# Nanobody mutants against a sulfur transfer protein

The target was a sulfur transfer protein from the Terrabacteria group.

Target sequence: MNLIINGEQKIINANSQVANLAIVIKELGFNPKLIVVEFNGLILSPQVWETQEVRDGDILEIVTIVGGGC

Starting nanobody, numbered sequentially: QVQLQESGGGLVQPGGSLRLSCAASGRTLSRYNVSWFRQAPGKEREFVAVAFRRTGNAFYADSVQGRFTVSRDDAKNTVYLQMNSLKPEDTAVYYCAILIEPLPNGGNYYWGQGTQVTVSA

A model of the two together, with the target as the first chain:
């Protein structure tokens, strides 16, 4: 499926079953504890990611909550 | 090159307020998610807040939720952090940062120079 992630179009190889936000985040390689996700203009907590369906053309904005250095 | 400059830090009494500014040159901040981090002496740099680029939505660390407000003024290429009800534990160097690319273990950020905030009686 094609998604817009931080303003860039990306192809995500989700399996053929229902794709949810938790699966997409895992496929992108992020640790759920280290990010904040804005999904189609709405900040969603990790607790709801397994129930949030993801479709072609959806927009994700991913921000990390850890700095790149100390 | 890109430069981020924080300002507005200083010494304030507990319960006081400060407004930090993060001004950029060389890049248009409206194109980026802009975050505030802080680092207290002897501690790791910790996340404070983010202003999302497309929507202007904000997300805050639990320790500052309800006391701090992040905002952006894209016409001035500036992001602000309004800090209210300040506590001694808020004492830190505050950094603004633009997220160039999120990575599994953090992110590729461009960091500001930092501004000192000290909260003490």
């Amino acid at each position: 499926m094609n998604l817009i992630i931080n303003g860039e179009q990306k192809i995500i190889n989700a399996n053929s079953q229902v794709a949810n936000l938790a699966i997409v985040i895992k496929e992108l390689g992020f640790n759920p504890k280290l990010i904040v996700v804005e999904f189609n203009g709405l900040i969603l907590s990790p607790q709801v990611w397994e129930t949030q369906e993801v479709r072609d053309g959806d927009i994700l904005e991913i921000v990390t909550i850890v700095g790149g250095g100390c | 090159q890109v430069q981020l400059q924080e300002s507005g830090g200083g010494l304030v009494q507990p319960g006081g307020s400060l407004r930090l500014s993060c001004a950029a040159s060389g890049r248009t901040l409206s194109r980026y998610n802009v975050s505030w981090f802080r680092q207290a002496p002897g501690k790791e740099r910790e996340f404070v807040a983010v202003a999302f680029r497309r929507t202007g939505n904000a997300f805050y660390a639990d320790s500052v939720q309800g006391r701090f407000t992040v905002s952006r003024d894209d016409a001035k290429n500036t992001v602000y952090l309004q800090m209210n009800s300040l506590k001694p534990e808020d004492t830190a160097v505050y950094y603004c940062a633009i997220l160039i690319e999120p990575l599994p273990n953090g992110g590729n950020y461009y960091w500001g120079q930092g501004t000192q905030v000290t909260v003490s009686a």

All structures and binding effects described here were inferred by computation, not observed.

## 1. F52V+G106L

With F52V+G106L, binding was likely to be poorer than for the starting design, the initial reference. In CDR2, F52 had lain against target V36, E38, I43, E61 and V63, whereas valine reached only E61. In CDR3, L106 met target G67 and G68, and the backbone hydrogen bond to target T64 passed to binder G107. Losing the broad aromatic surface was a plausible cause, although the mutations were not separated.

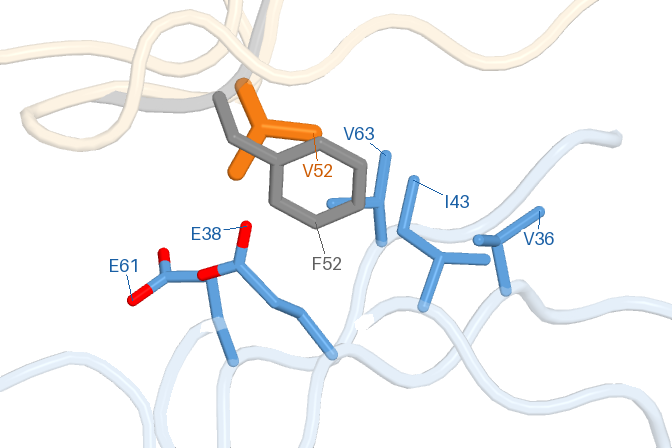
F52V beside target V36, E38, I43, E61 and V63, with the old side chain gray, the new one orange and target residues blue. Throughout, dashed lines are the polar contacts of just the one model drawn; the text follows the consensus of the predictions, so the two can differ.

## 2. T55H+N57Q

According to the prediction, T55H+N57Q made the binder no better or worse at holding the target. Both original CDR2 residues had hydrogen-bonded to target E38, and N57 also to the backbone of target G41. These bonds disappeared, leaving H55 against G41 and Q57 against target I43. The polar contacts thus appeared replaceable, perhaps because water competes for such groups.

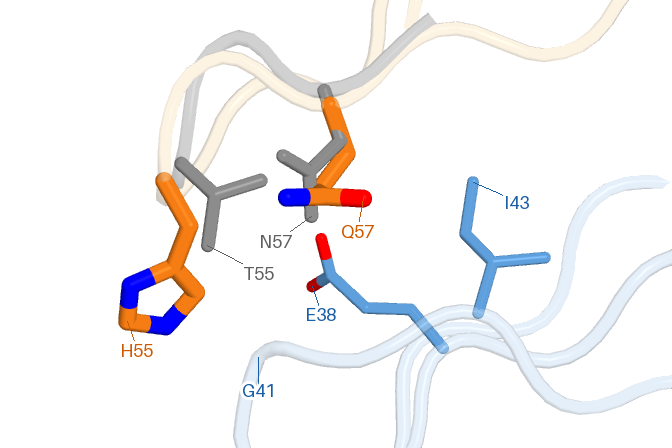
T55H and N57Q with target E38, G41 and I43.

## 3. F52K+A58L

Our calculations indicated that F52K+A58L strongly disfavored complex formation. No reliable binding arrangement emerged, so new contacts could not be assigned. Lysine may have been a poor substitute for a ring lying on target V36, I43 and V63, since its charge is costly to bury. The larger residue at CDR2 position 58, where alanine had only grazed I43, may also have contributed.

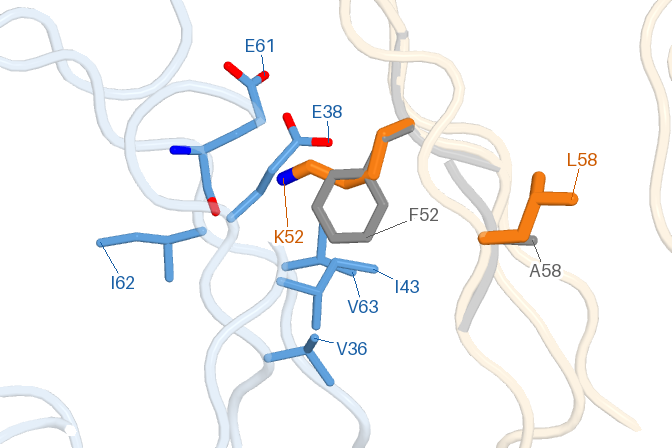
F52K and A58L laid onto the reference pose, with target V36, E38, I43, E61, I62 and V63.

## 4. A58V+P104G

With A58V+P104G, binding was expected to be comparable to the reference. V58 remained at the fringe of target I43. In CDR3, P104 had rested on target G29, while the more flexible glycine only brushed target F30. Binder R54 gained contact with target I59 and E61, possibly offsetting losses elsewhere, including the hydrogen bond from binder N57 to target E38.

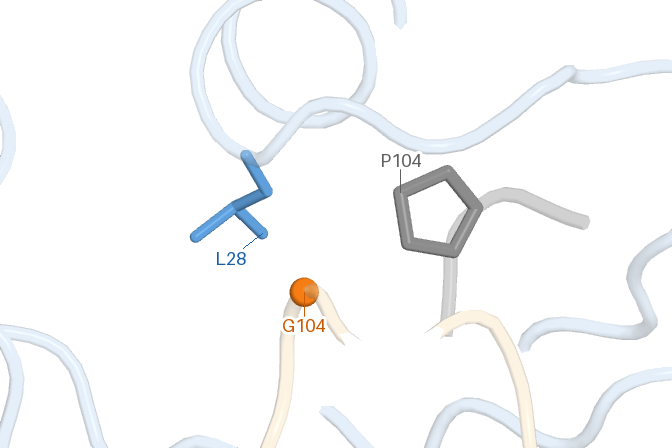
P104G near target L28, with the old binder laid onto the new pose.

## 5. N105D

The prediction was that N105D left the binder's hold on the target about the same. Both asparagine and aspartate at this CDR3 position made only marginal contact with target V66, and binder Y109 gained contact with target G67. The added charge probably lay too far from the target to matter.

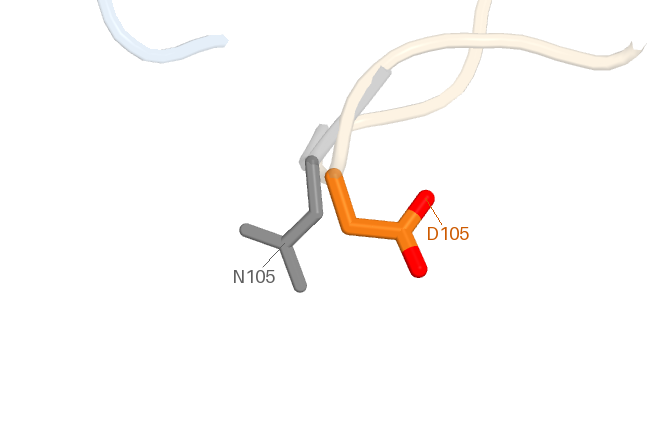
N105D, with no target residue close enough to be drawn.

## 6. F52Q

Our calculations indicated that F52Q disfavored complex formation. Glutamine retained contact with target E38 but lost V36, I43, E61 and V63, and a new contact between binder R54 and target I59 did not compensate. This single mutation isolated position 52 and suggested that a flexible polar chain could not replace the ring over these largely nonpolar strand residues.

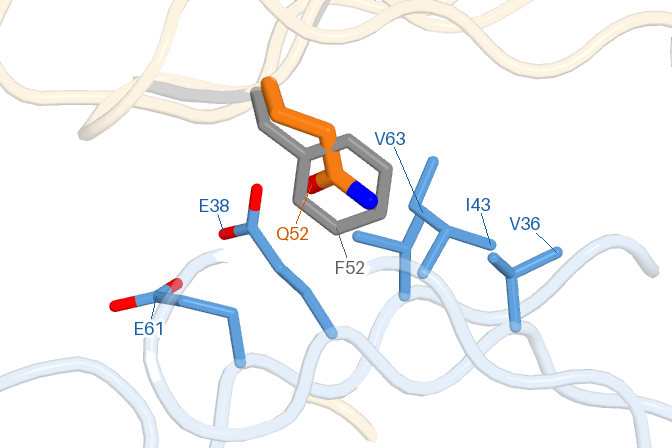
F52Q with target V36, E38, I43, E61 and V63.

## 7. F52T+L99F

Binding was likely to be poorer with F52T+L99F. T52 formed a hydrogen bond to target E38 but gave up the ring's other contacts. In CDR3, F99 kept the leucine's contact with target V63 and extended to T64. Neither addition appeared to repay the lost coverage at position 52, though the individual effects were unresolved.

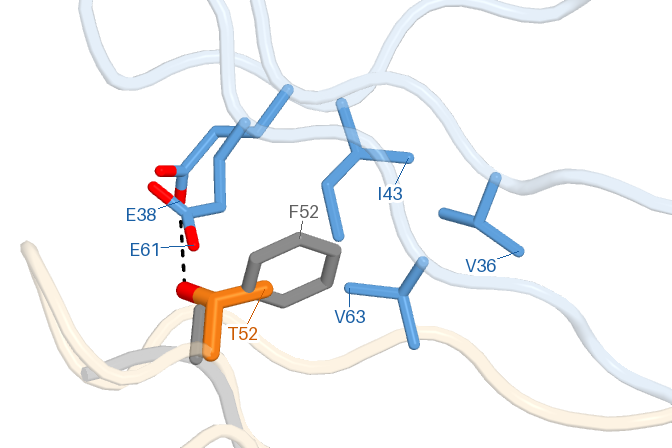
F52T with target V36, E38, I43, E61 and V63.

## 8. R53I

According to the prediction, R53I neither strengthened nor weakened the binder's hold. This CDR2 arginine had formed a salt bridge with target E61, and isoleucine still touched E61 without pairing with its charge. The salt bridge therefore seemed to offer little net benefit, as is common for ion pairs exposed to water.

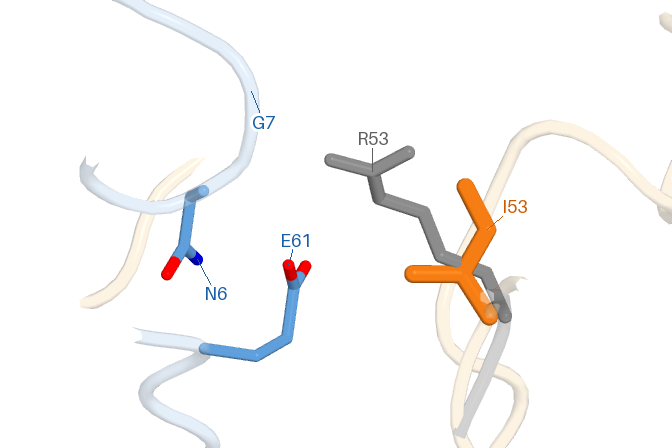
R53I with target N6, G7 and E61.

## 9. S35K+L103V

In our calculations, S35K+L103V was neutral toward complex formation. S35 in CDR1 had scarcely reached target V63, whereas lysine lay against it and hydrogen-bonded to the backbone and side chain of target T64. CDR3 position 103 stayed peripheral, near target F30. Binder N105 gained backbone partners in target G29 and N31, but binder F37, L99 and P102 lost contact with target I65, V63 and F30, respectively. Gains and losses may have cancelled.

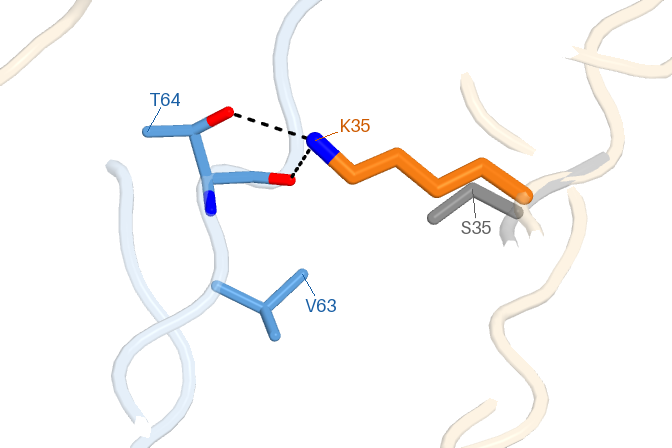
S35K with target V63 and T64.

## 10. N33H+G106D

With N33H+G106D, binding was likely to be better, and this mutant became the reference. In CDR1, H33 preserved the asparagine's hydrogen bond to target E61 and its contact with E61 and V63. D106 kept the backbone hydrogen bond to target T64 and added a bond to the backbone of target G68. Binder N105 also bonded to target N31, and binder Y109 met target G67, although some contacts elsewhere were lost. Firmer anchoring of CDR3 to the target's glycine-rich tail was a plausible explanation, but neither mutation could be credited alone.

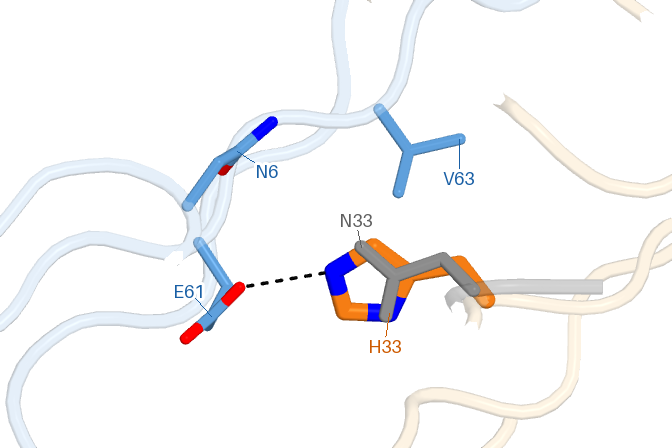
N33H with target N6, E61 and V63.

## 11. F52L

According to the prediction, F52L made the binder worse at holding the target than the new reference. Leucine touched target E38 and I43 but not V36, E61 or V63, and nearby binder V50 also lost V63. Hydrophobicity alone thus seemed insufficient, and the site probably needed the breadth of the flat ring.

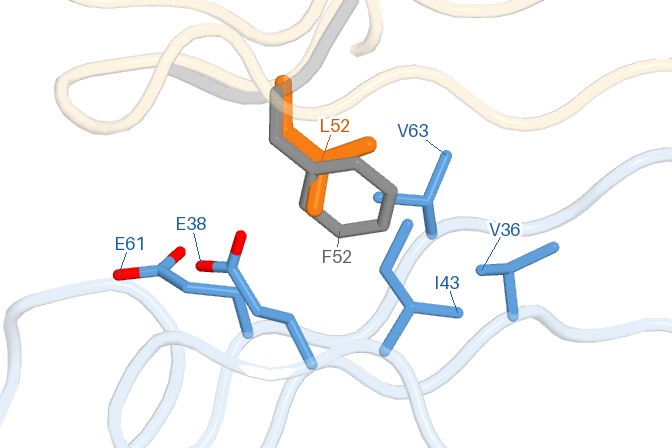
F52L with target V36, E38, I43, E61 and V63.

## 12. R53A

Our calculations indicated that R53A favored complex formation, and it was carried into the reference alongside N33H+G106D. Alanine gave up the salt bridge with target E61 and made no persistent target contact, while binder P102 regained contact with target I62. As with R53I, the ion pair appeared dispensable. A small side chain may have let neighboring residues settle, but the contacts did not fully explain the gain.

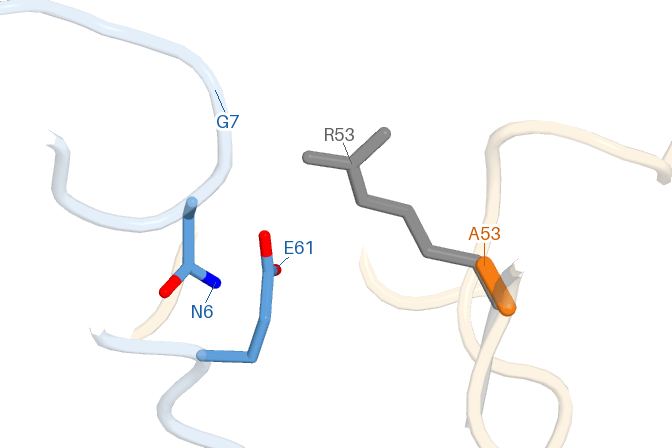
R53A with target N6, G7 and E61.

## 13. F52L+L103S

Binding was likely to be much poorer with F52L+L103S. L52 reached target E38, I43 and V63 but missed V36 and E61. S103, like the leucine before it, only skimmed target F30 and T64. Binder N57 lost target I43, and binder P102 lost target N6 and I62. The penalty exceeded that of F52L alone, but the reference had changed, so the difference could not be assigned firmly to L103S.

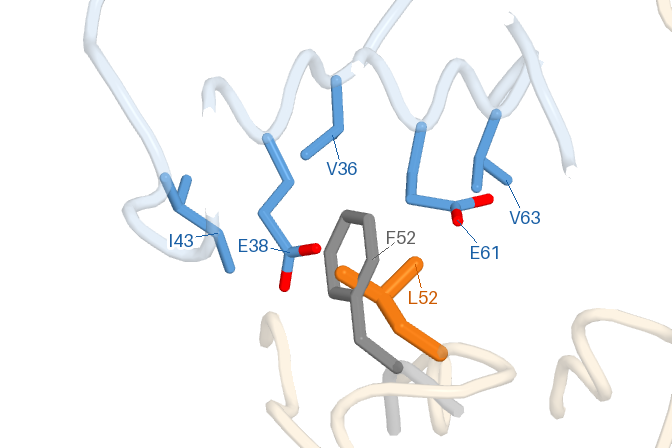
F52L with target V36, E38, I43, E61 and V63.

## 14. P104T+Y109F

By prediction, P104T+Y109F made the binder far worse at holding the target. In the reference, P104 shared a backbone hydrogen bond with target N31, whereas threonine had no lasting contact. Y109, also in CDR3, had bonded to the backbones of target T64 and G68 and rested on G67, but phenylalanine only lay against T64. Binder L99 and P102 lost contacts too, suggesting that removing both a rigid proline and a hydroxyl unsettled the loop.

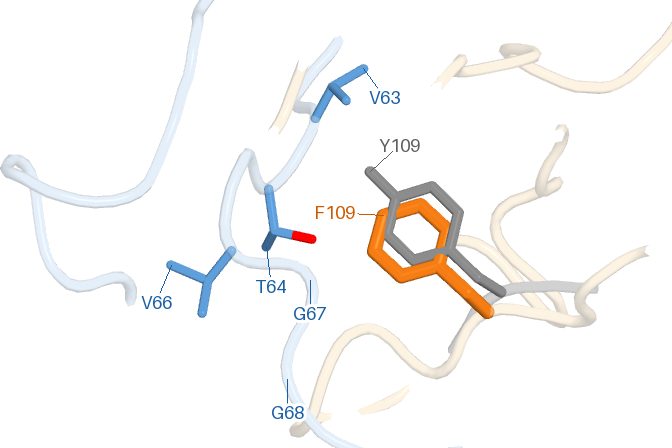
Y109F with target V63, T64, V66, G67 and G68.

## 15. F52L+N105D

Our calculations indicated that F52L+N105D strongly disfavored complex formation. L52 retained only target E38, and binder N57 and P102 again lost contacts. D105 preserved the asparagine's hydrogen bond to target N31 and its contact with target L34. Loss of the ring probably contributed. N105D had been neutral earlier, but position 105 now engaged the target, so a cost from its charge could not be excluded.

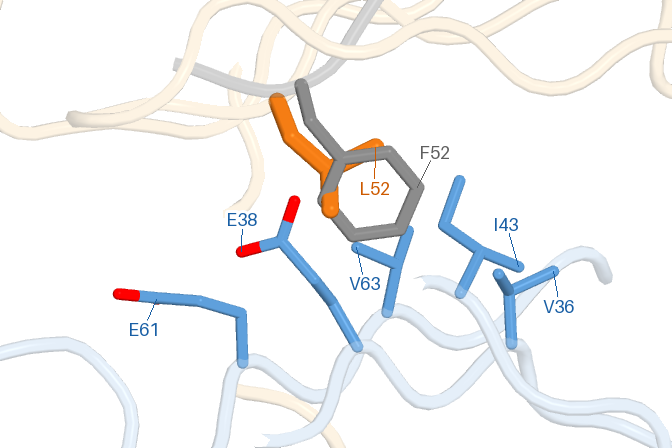
F52L with target V36, E38, I43, E61 and V63.

## 16. L103T+Y109F

With L103T+Y109F, binding was expected to be much poorer. T103 stayed at the margin of target F30 and T64. F109 lost both of the tyrosine's hydrogen bonds and made only glancing contact with target T64, V66 and G67. The bonds from binder N105 to target N31 and from the binder D106 backbone to T64 also disappeared, consistent with a general loosening of CDR3.

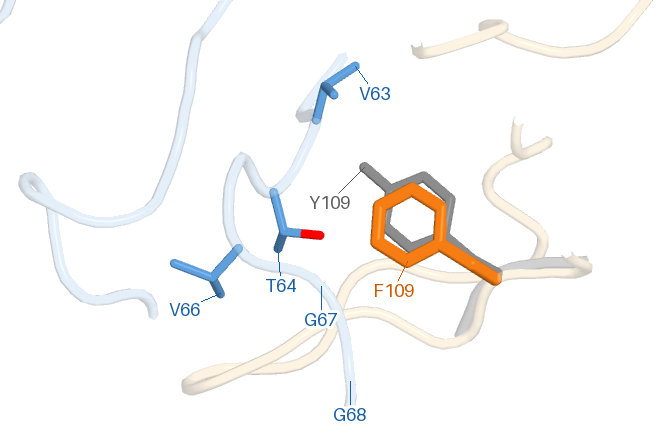
Y109F with target V63, T64, V66, G67 and G68.

## 17. Y109F

According to the prediction, Y109F alone weakened the binder's hold. The ring stayed on target G67, but the bonds to the target T64 and G68 backbones were lost, as was that between binder N105 and target N31. Because only a hydroxyl was removed, this group probably helped to position the loop. The penalty was smaller than in either double mutant, suggesting that P104T and L103T had each added a cost in combination with Y109F.

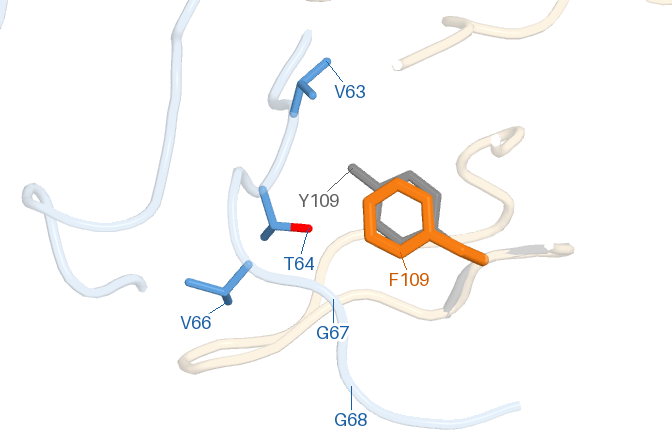
Y109F with target V63, T64, V66, G67 and G68.

## 18. S35H+L99S

Our calculations indicated that S35H+L99S disfavored complex formation. H35 gained a hydrogen bond to the backbone of target T64, but S99 lost the leucine's contact with target V63. The binder shifted on the target, and binder F37 and N57 lost target I65 and I43, respectively. The new bond apparently did not offset the reduced nonpolar contact, although neither mutation was tested alone.

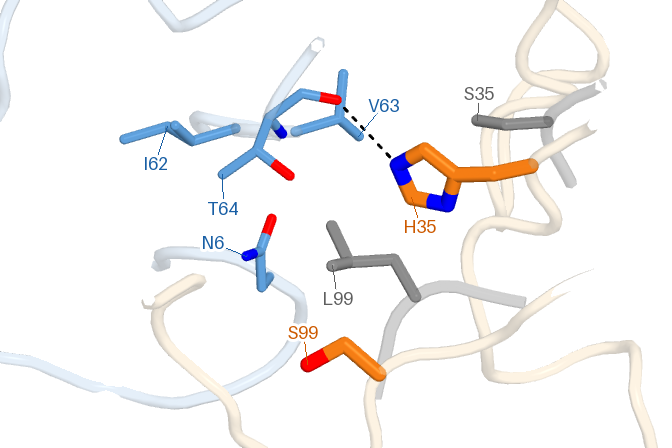
S35H and L99S with target N6, I62, V63 and T64.

## Final design and interface requirements

The best design carried N33H+R53A+G106D. It was predicted to bind far better than the starting nanobody, with moderate confidence in the modelled interface.

Final sequence: QVQLQESGGGLVQPGGSLRLSCAASGRTLSRYHVSWFRQAPGKEREFVAVAFARTGNAFYADSVQGRFTVSRDDAKNTVYLQMNSLKPEDTAVYYCAILIEPLPNDGNYYWGQGTQVTVSA

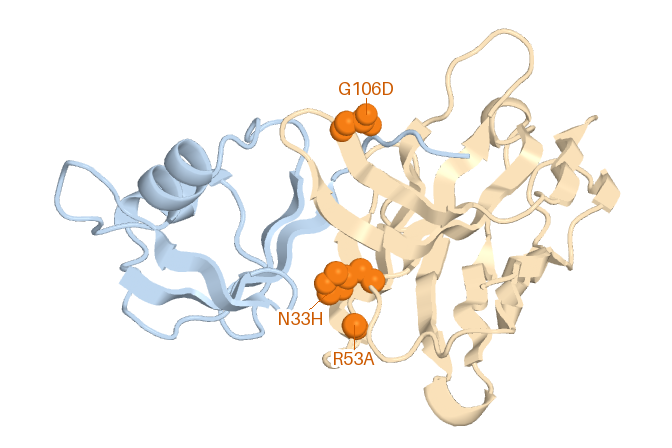
The final complex, with the target pale blue, the binder pale orange and side chains that differ from the start as orange spheres.

The predictions favored broad nonpolar coverage of target V36, I43 and V63. Binder F52 was central, flanked by V50, F59 and L99, and every mutant that replaced it fared worse, whether with an aliphatic, polar or charged residue. Framework F37 and F47 covered target I65, while P102 lay against target N6, F30 and I62, although these binder positions were not varied.

The predictions also favored hydrogen bonds from CDR3 to the target backbone at T64 and G68. Tyrosine at binder position 109 had the clearest support, and aspartate at 106 was favored together with histidine at 33, which bonded to target E61. Binder P104 and N105 secured target N31. Charge pairing was not needed at binder position 53, where alanine was preferred, and binder R54 paired with target E61 in the final model. The hydrogen bonds from binder T55 and N57 appeared replaceable.

The changes to avoid, on these predictions, were loss of the ring at binder position 52 and loss of the hydroxyl at 109. Polar replacements for binder L99, L103 or P104 also warranted caution, though they were examined only in combination with other mutations.